The target is the NADH:ubiquinone oxidoreductase intermediate-associated protein 30 domain-containing protein from Gammaproteobacteria.

Target sequence: MNTNTSETKTLIDFSDPADVAPWHAINDGVMGGRSSSAPQIANGCLRFSGSISLENNGGFASIRSQQRLDLSHASGVLLRVLGDGRRYQFRLYTDADYQGSKVAYSVSFDTLSKRWLELPLAFKELKPVFRGRTLSGPTFNPAAVEQIGFLLADKCEGPFHLSVAWVKAM

Starting binder sequence: DDLASKRINALKSRRLRRRIRRKIRYMRRHGLATRKEIRRMNDYVDDVFDSVDSSSSSSLEALERVDQALDDQIELLMDRLQ

In silico complex, binder last:
């Protein structure tokens, strides 16, 4: 007899202090940009918030965490997010390298202002990105995930806020 | 053991510094940044290079963050050209 208890595996629950690795900001200040962002763990969520400025050839904010994950038994991730209506990117990084950079496996998602969403992000929708180009390979290897990140570069100035309650294997 | 770790970190640091310089040159070569912006980036990077102990793991993380920021910056600028 089958119990109907099918649970998606939690990869990161930001309400569990033992489950949270450090996050760090990667900002457009390297070239003099004026965008700001900070990752915070607050109220059981990862908070990705700050402000985008297009001044000085800026216009991005991103955060990353070193997360060694084996997702070989999953078809994607499920995110629980509270956004602001802006369009964010979810990024995974593996051992894949192209011309001296880690390949970003990226998918964009829309948010709604003041509304929690549970968003399925299938691995088949990840695009390998290098310097603004989508590569034809290498194929995403879900067994070799080394970093997880969020990026905002939607060409709009102003404050932004994304809260992430958890990331689950789908 | 500890000496081997320091050598590995020093090699990684040297490779990472070279990669950072190469990315700035790529930006100059492709017209992605003005002469002033290139100078500012090199000054910023030189300050980071001068302030870190190339054999320590915490110094390597600082260099990795610069390297990652350059990737995101180049992507932003390339996106703008399309």
């Amino acid at each position: 007899m089958n119990t109907n208890t099918s649970e998606t595996k939690t990869l990161i629950d930001f309400s569990d202090p033992a489950d949270v690795a450090p996050w760090h900001a990667i900002n457009d200040g390297v070239m003099g940009g004026r965008s700001s962002s900070a990752p915070q763990i607050a109220n059981g969520c990862l908070r990705f918030s700050g402000s985008i400025s297009l001044e000085n050839n800026g216009g991005f904010a991103s955060i990353r965490s070193q997360q060694r994950l084996d997702l070989s038994h999953a078809s994607g991730v499920l995110l629980r997010v509270l956004g602001d209506g802006r369009r964010y990117q979810f990024r995974l990084y593996t051992d894949a390298d192209y011309q001296g950079s880690k390949v970003a496996y990226s998918v964009s998602f829309d948010t709604l202002s003041k509304r929690w969403l549970e968003l399925p992000l299938a691995f088949k929708e990840l695009k390998p990105v290098f310097r603004g180009r989508t590569l034809s390979g290498p194929t995403f290897n879900p067994a070799a995930v080394e970093q997880i990140g969020f990026l905002l570069a939607d060409k709009c100035e102003g404050p932004f806020h994304l809260s992430v309650a958890w990331v689950k294997a789908m | 053991d500890d000496l081997a770790s320091k050598r590995i970190n020093a090699l990684k640091s040297r490779r990472l510094r070279r990669r950072i310089r190469r990315k700035i040159r790529y930006m100059r070569r492709h017209g992605l940044a003005t002469r002033k912006e290139i100078r500012r980036m090199n000054d910023y990077v030189d300050d980071v290079f001068d302030s870190v102990d190339s054999s320590s793991s915490s110094s390597l993380e600082a260099l990795e963050r610069v390297d990652q920021a350059l990737d995101d910056q180049i992507e932003l600028l390339m996106d703008r050209l399309q």

All structures and effects on binding here are a model's predictions, presumably reasonable but not measured.

## Round 1: L70K/E75N

In the binder's third helix, L70 rests against target V30, while E75 forms a salt bridge with target R91 and touches R131 and G132. Put simply, L70K/E75N is predicted to make this binder stick much less tightly, so the starting design remains the running best.

K70 shifts to target M31, and N75 trades the salt bridge for hydrogen bonds to the backbone of target R131 and G132. Binder E37 and M41 lose touch with target M31. Both the missing charge pair and lysine's charge beside a hydrophobic patch could be responsible.

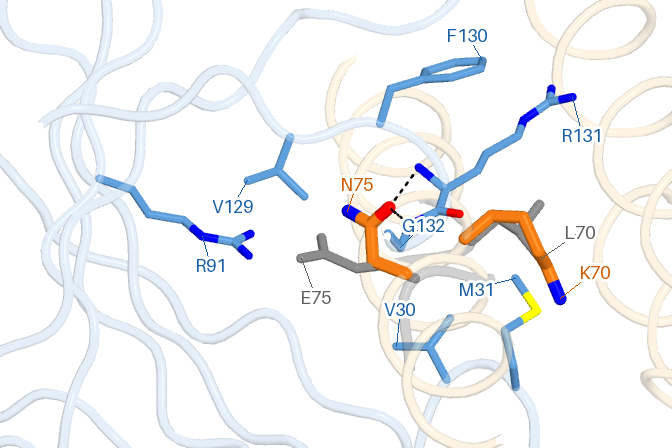
E75N and L70K near target V30, M31, R91 and R131, with old side chains gray, new ones orange and target residues blue. Only one of the repeated predictions is pictured each time, with dashes for its possible hydrogen bonds; the text counts only contacts that most of the models share.

## Round 2: Y44F/R80N

Binder Y44, in helix 2, touches target V30, and R80, late in helix 3, hydrogen-bonds to target N57 and the G58 backbone. The computed verdict on Y44F/R80N is inconsequential, and it is not kept.

F44 preserves the V30 contact, while N80 only grazes target K155. The tyrosine hydroxyl and the arginine's hydrogen bonds both appear dispensable.

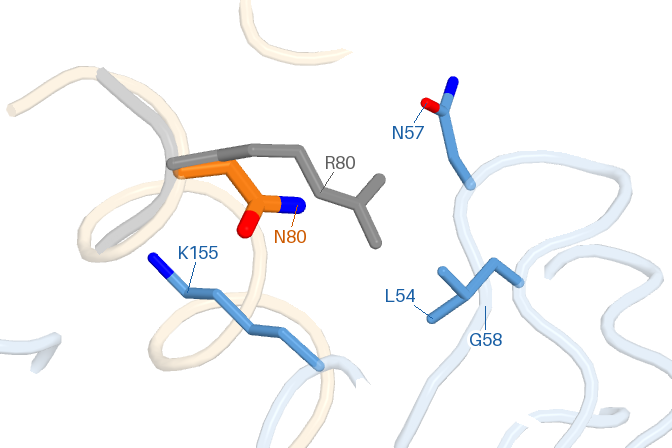
R80N near target N57, G58 and K155.

## Round 3: Y26F/L76E

Binder Y26, in helix 1, leans on target R131, and L76, in helix 3, covers target G58, G59 and F60. Once Y26F/L76E is in the sequence, predicted affinity is far lower.

The variant cannot be placed reliably on the target. A carboxylate probably suits the glycine and phenylalanine surface poorly, though Y26F may contribute.

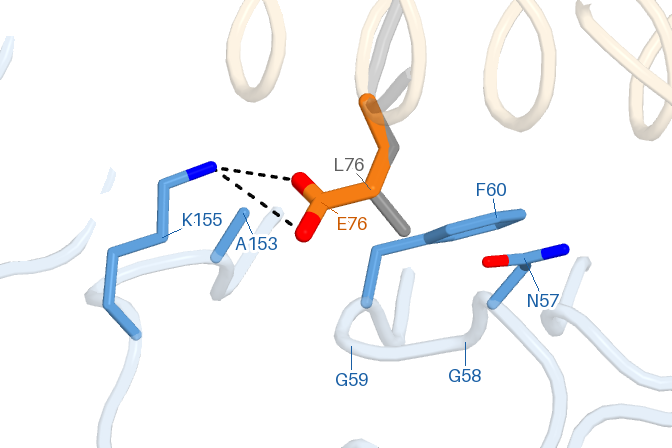
L76E near target G58, G59 and F60.

## Round 4: L32K/L70A

Consider L32K/L70A. L32, in a binder loop, brushes target M31, and L70 meets target V30. Relative to the running best, modelled affinity is sharply lowered.

K32 finds no lasting partner, and A70 hardly reaches target M31. Binder Y44 also leaves target V30, and D72 loses its hydrogen bond to target S62. Alanine may be too small to support the packing around V30.

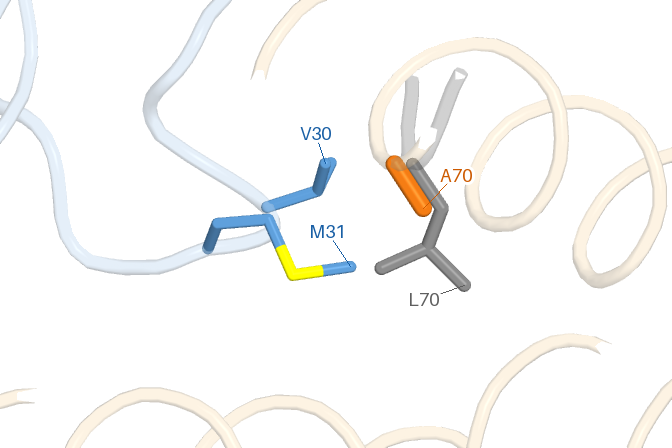
L70A beside target V30 and M31.

## Round 5: L70V/D71L

These helix 3 neighbors have different partners: L70 contacts target V30, and D71 hydrogen-bonds to target S101. Expected affinity after L70V/D71L is greatly reduced.

No dependable binding geometry emerges. Valine is shorter than leucine and less favorable in a helix, and a leucine side chain cannot hydrogen-bond to serine, so either change could be costly.

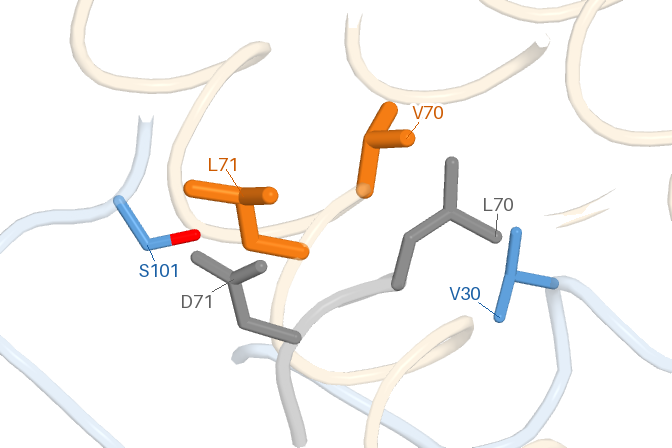
D71L and L70V laid onto the earlier design's pose, near target V30 and S101.

## Round 6: L32F/L76I

Binder L32 lies at the fringe of target M31, while L76 spans target G58 through F60. In short, L32F/L76I is predicted to make the binder hold less tightly.

F32 makes no consistent contact, and I76 keeps only target F60. Isoleucine branches close to the backbone, which may stop it from covering the glycines. Hydrophobicity alone seems insufficient here.

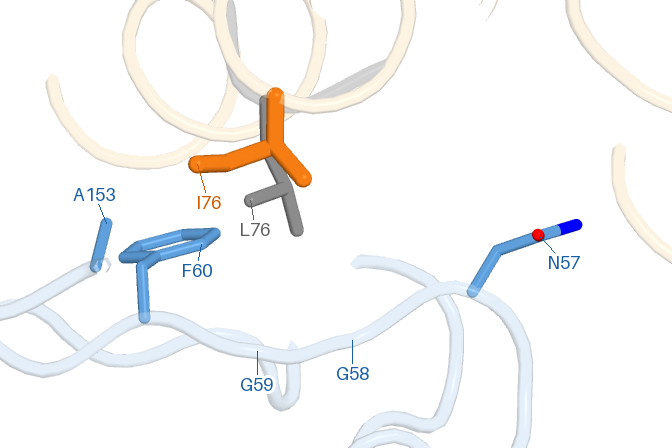
L76I near target G58, G59 and F60.

## Round 7: A69K/D72E

In binder helix 3, A69 touches target V30. D72 contacts target F60, hydrogen-bonds to S62 and forms salt bridges with R64 and R91. The model judges A69K/D72E strongly detrimental.

K69 reaches target I26 and V30. E72 touches target I26 and F60 and still pairs with R64, but loses S62 and R91. Longer charged side chains may fit poorly among these hydrophobic residues.

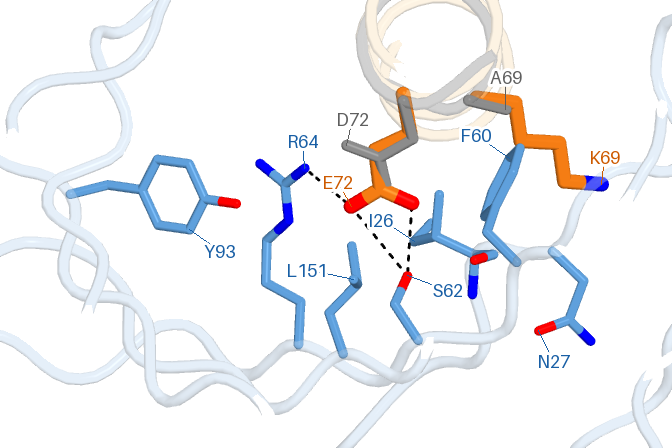
D72E and A69K near target I26, F60, S62 and R64.

## Round 8: D71N/Q73M

Binder D71 hydrogen-bonds to target S101. Q73, also in helix 3, nestles against target V30, M31 and F60 and hydrogen-bonds to the N57 backbone. With D71N/Q73M in place, computed affinity is much lower.

The model finds no convincing arrangement for the complex. Methionine lacks glutamine's hydrogen-bonding amide and asparagine removes a charge, but their effects cannot be separated.

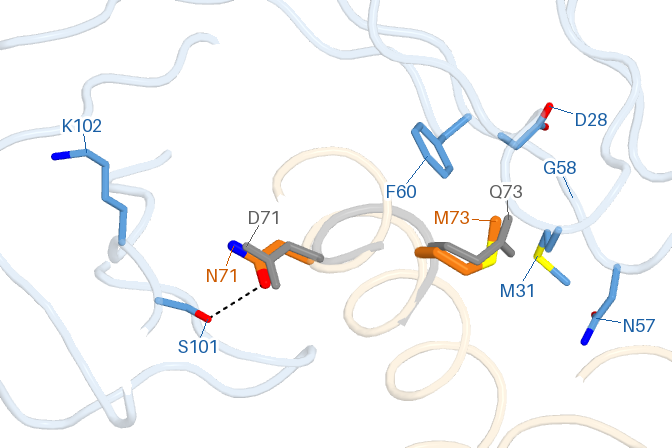
Q73M and D71N near target M31, N57, F60 and S101.

## Round 9: R19K/Q73E

Take R19K/Q73E. Binder R19, in helix 1, touches target G100 and hydrogen-bonds to its backbone, while Q73 links target V30, M31, F60 and N57. Against the running best, predicted affinity falls steeply.

K19 retains the hydrogen bond but packs less. E73 still meets target M31 and F60 but loses V30 and N57. Glutamate cannot donate a hydrogen bond as glutamine does, and its charge is probably unwelcome in these nonpolar surroundings.

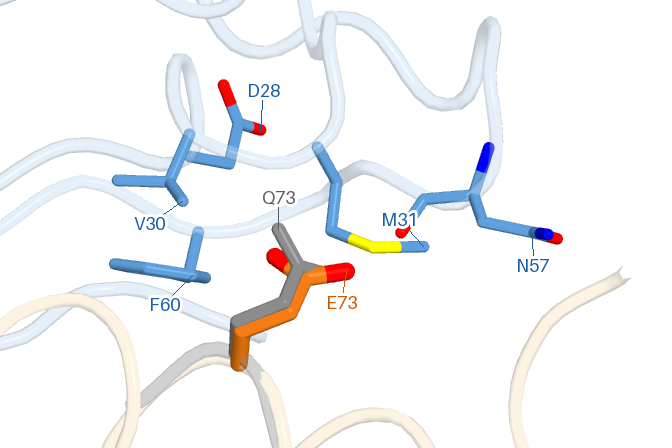
Q73E near target V30, M31, N57 and F60.

## Round 10: Y26Q/E37G

Binder Y26 lies against target R131, and E37, in helix 2, touches target M31 and hydrogen-bonds to N57. Predicted affinity after Y26Q/E37G is reduced.

Q26 hydrogen-bonds to R131, but binder M78 loses contact with that arginine. G37 scarcely meets target M31, and binder R40 moves in on target M31 and N56. This apparently fails to offset the lost side-chain contacts, and glycine may also loosen the helix.

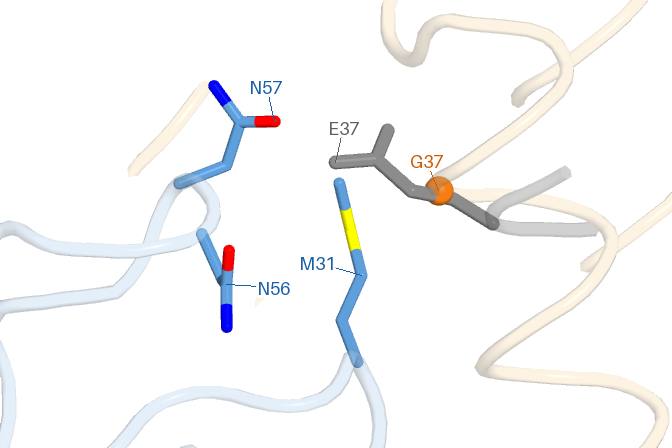
E37G near target M31, N56 and N57.

## Round 11: A33L/R65N

A33, in a binder loop, contacts target M31, and R65, in helix 3, rests on target H24. Put simply, A33L/R65N is expected to weaken the binder's grip considerably.

L33 reaches target M31 and N57, whereas N65 only skims target H24 and I26. Binder E37, D72 and Q73 lose their contacts with target M31, S62 and V30, respectively. The bulkier leucine may displace its neighbors, or asparagine may be too short to steady this end of the helix.

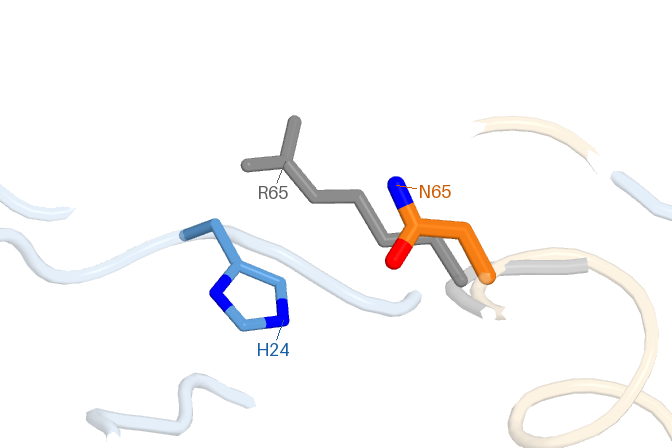
R65N beside target H24.

## Round 12: Y26R/L76S

Binder Y26 contacts target R131, and L76 lies across target G58, G59 and F60. The computed verdict on Y26R/L76S is highly detrimental.

The variant has no well-defined position on the target. Arginine would bring positive charge near R131, and serine is probably too small and polar to cover the glycines and F60.

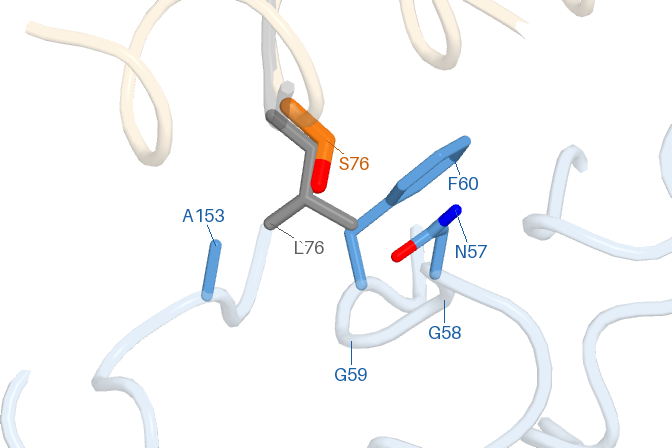
L76S near target G58, G59 and F60.

## Round 13: R40H/L76Y

Binder R40, in helix 2, makes only glancing contact with target M31, G32 and N56, while L76 sits over target G58 through F60. Once R40H/L76Y is in the sequence, predicted affinity is higher, and this becomes the running best.

H40 settles against target M31 and G32 and hydrogen-bonds to the backbone of G29 and G32. Y76 keeps leucine's contacts, extends to target A153 and hydrogen-bonds to the G58 backbone, which binder R80 releases. Glycines leave their backbone accessible, which plausibly suits flat rings with polar groups. Either change, or both, could supply the gain.

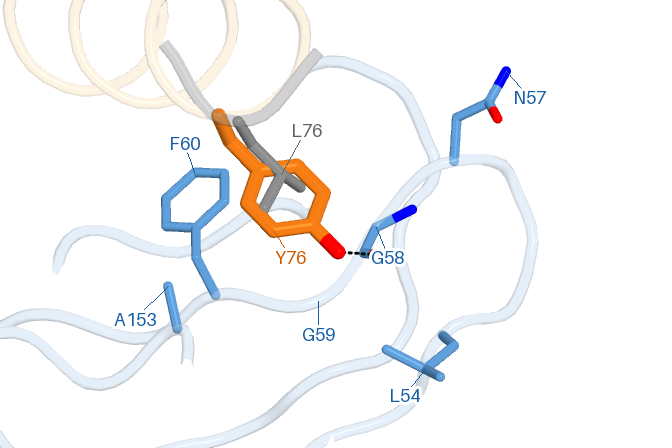
L76Y near target G58, G59, F60 and A153.

## Round 14: D72L/R80L

Consider D72L/R80L. In the running best, binder D72 touches target F60, hydrogen-bonds to S62 and pairs with R64, and binder R80 hydrogen-bonds to target N57. Relative to that design, modelled affinity is raised, and both changes are carried forward.

L72 gives up the polar bonds and fits against target I26 and F60, while L80 meets target K155. Glutamate at 72 also reached I26 in round 7, so nonpolar character may matter more than reach. Removing arginine could also ease repulsion from K155. Neither change is tested alone.

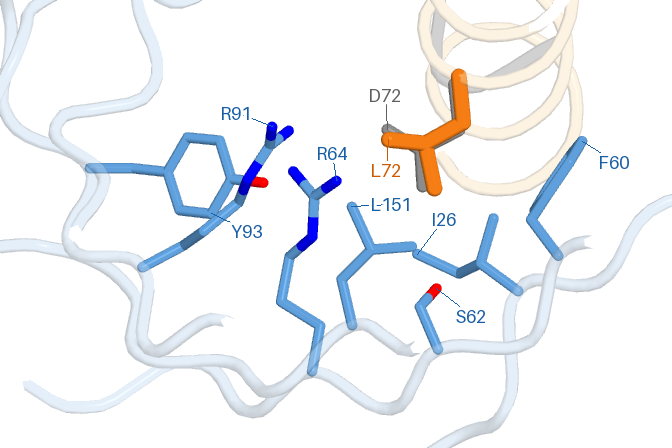
D72L near target I26, F60, S62 and R64.

## Round 15: K12E/E61G

Neither binder K12, in helix 1, nor E61, in helix 3, has a persistent target contact. Expected affinity after K12E/E61G is essentially unchanged, and the running best stays.

Both new residues remain off the interface, which likely explains the tolerance. A salt bridge appears between binder D79 and target K155 without evident benefit.

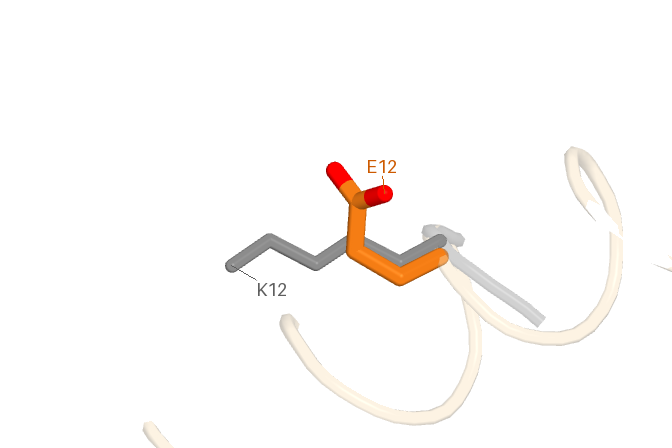
K12E, with no target residue close enough to be drawn.

## Round 16: Q68L/Q73L

In binder helix 3, Q68 contacts target I26 and R64, and Q73 touches target V30, M31 and F60 while hydrogen-bonding to the N57 backbone. In plain terms, Q68L/Q73L is predicted to make the binder stick less tightly.

Both leucines keep the packing, but the bond to N57 disappears, as does binder H40's bond to target G29. Together with the Q73M and Q73E variants, this suggests that glutamine's amide matters, although none isolates position 73.

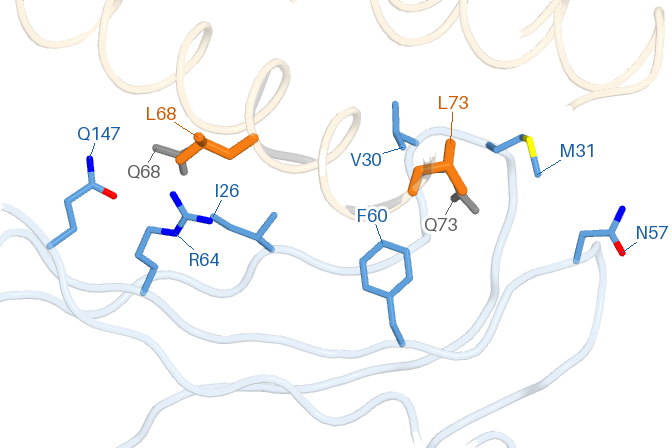
Q73L and Q68L near target I26, V30, M31, N57, F60 and R64.

## Round 17: E37N/Q68W

Binder E37 touches target M31 and hydrogen-bonds to N57, and Q68 lies against target I26 and R64. The model rates E37N/Q68W as making little difference, so it is set aside.

N37 preserves those contacts and adds a hydrogen bond to the target N56 backbone. W68 spreads onto target Q66 and Q147. Meanwhile, binder K23 loses its bond to target G100, and A69 leaves target V30, so gains and losses may cancel.

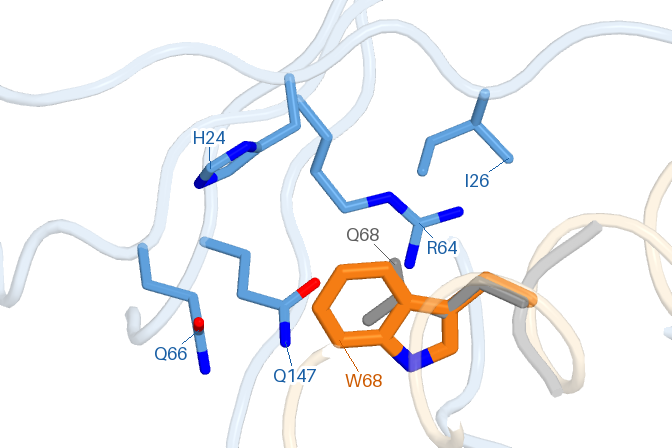
Q68W near target I26, R64, Q66 and Q147.

## Round 18: H40W/M78W

Binder H40 contacts target M31 and G32 and hydrogen-bonds to the G29 and G32 backbone, while M78, in helix 3, touches target R131. With H40W/M78W in the sequence, computed affinity is about the same, and the changes are not kept.

W40 covers target V30 through G32 without histidine's hydrogen bonds, and W78 stays on R131. Broader packing may compensate for the lost bonds.

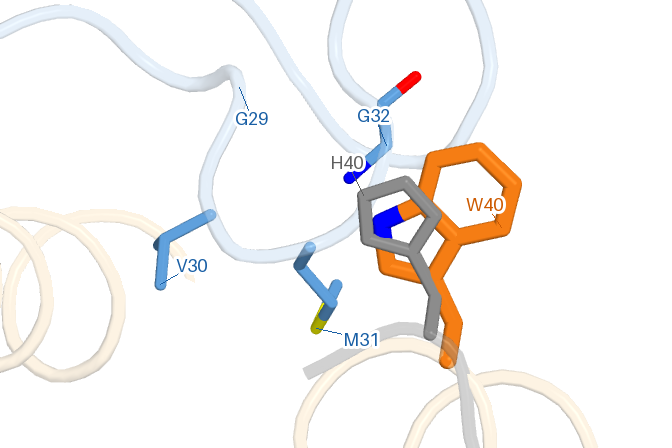
H40W near target G29, V30, M31 and G32.

## The final design

The best design overall comes from round 14 and carries R40H/D72L/L76Y/R80L. It is predicted to bind far better than the start, with a confidently modelled interface.

Final binder sequence: DDLASKRINALKSRRLRRRIRRKIRYMRRHGLATRKEIRHMNDYVDDVFDSVDSSSSSSLEALERVDQALDLQIEYLMDLLQ

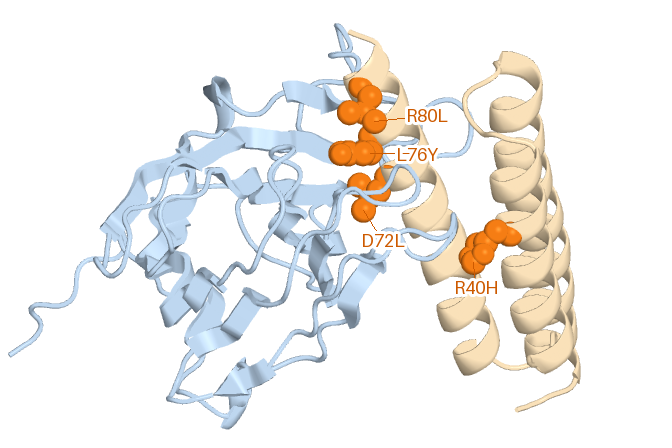
The whole final complex, with the target pale blue, the binder pale orange and side chains that differ from the start as orange spheres.

## What the target wants

The predictions favor an interface carried by binder helix 3, with helix 2 supporting it at target G29 through G32. Because changes come in pairs, individual preferences are inferences.

On the binder, they favor leucine at 70 against target V30, leucine at 72 against I26 and F60, and glutamine at 73 for packing plus a bond to the N57 backbone. Position 76 suits tyrosine over target G58 through F60, and 40 suits a ring such as histidine or tryptophan. Leucine fits at 80, beside target K155. The models also support keeping binder D71 for target S101, E75 for R91 and Y26 for R131, along with a polar side chain at 37 that reaches N57.

They disfavor shrinking or charging binder position 70, replacing Q73, placing long charged residues at 69 and 72 together, and putting serine, glutamate or isoleucine at 76. Tryptophan at 68 or 78, and changes away from the interface, bring no evident predicted gain.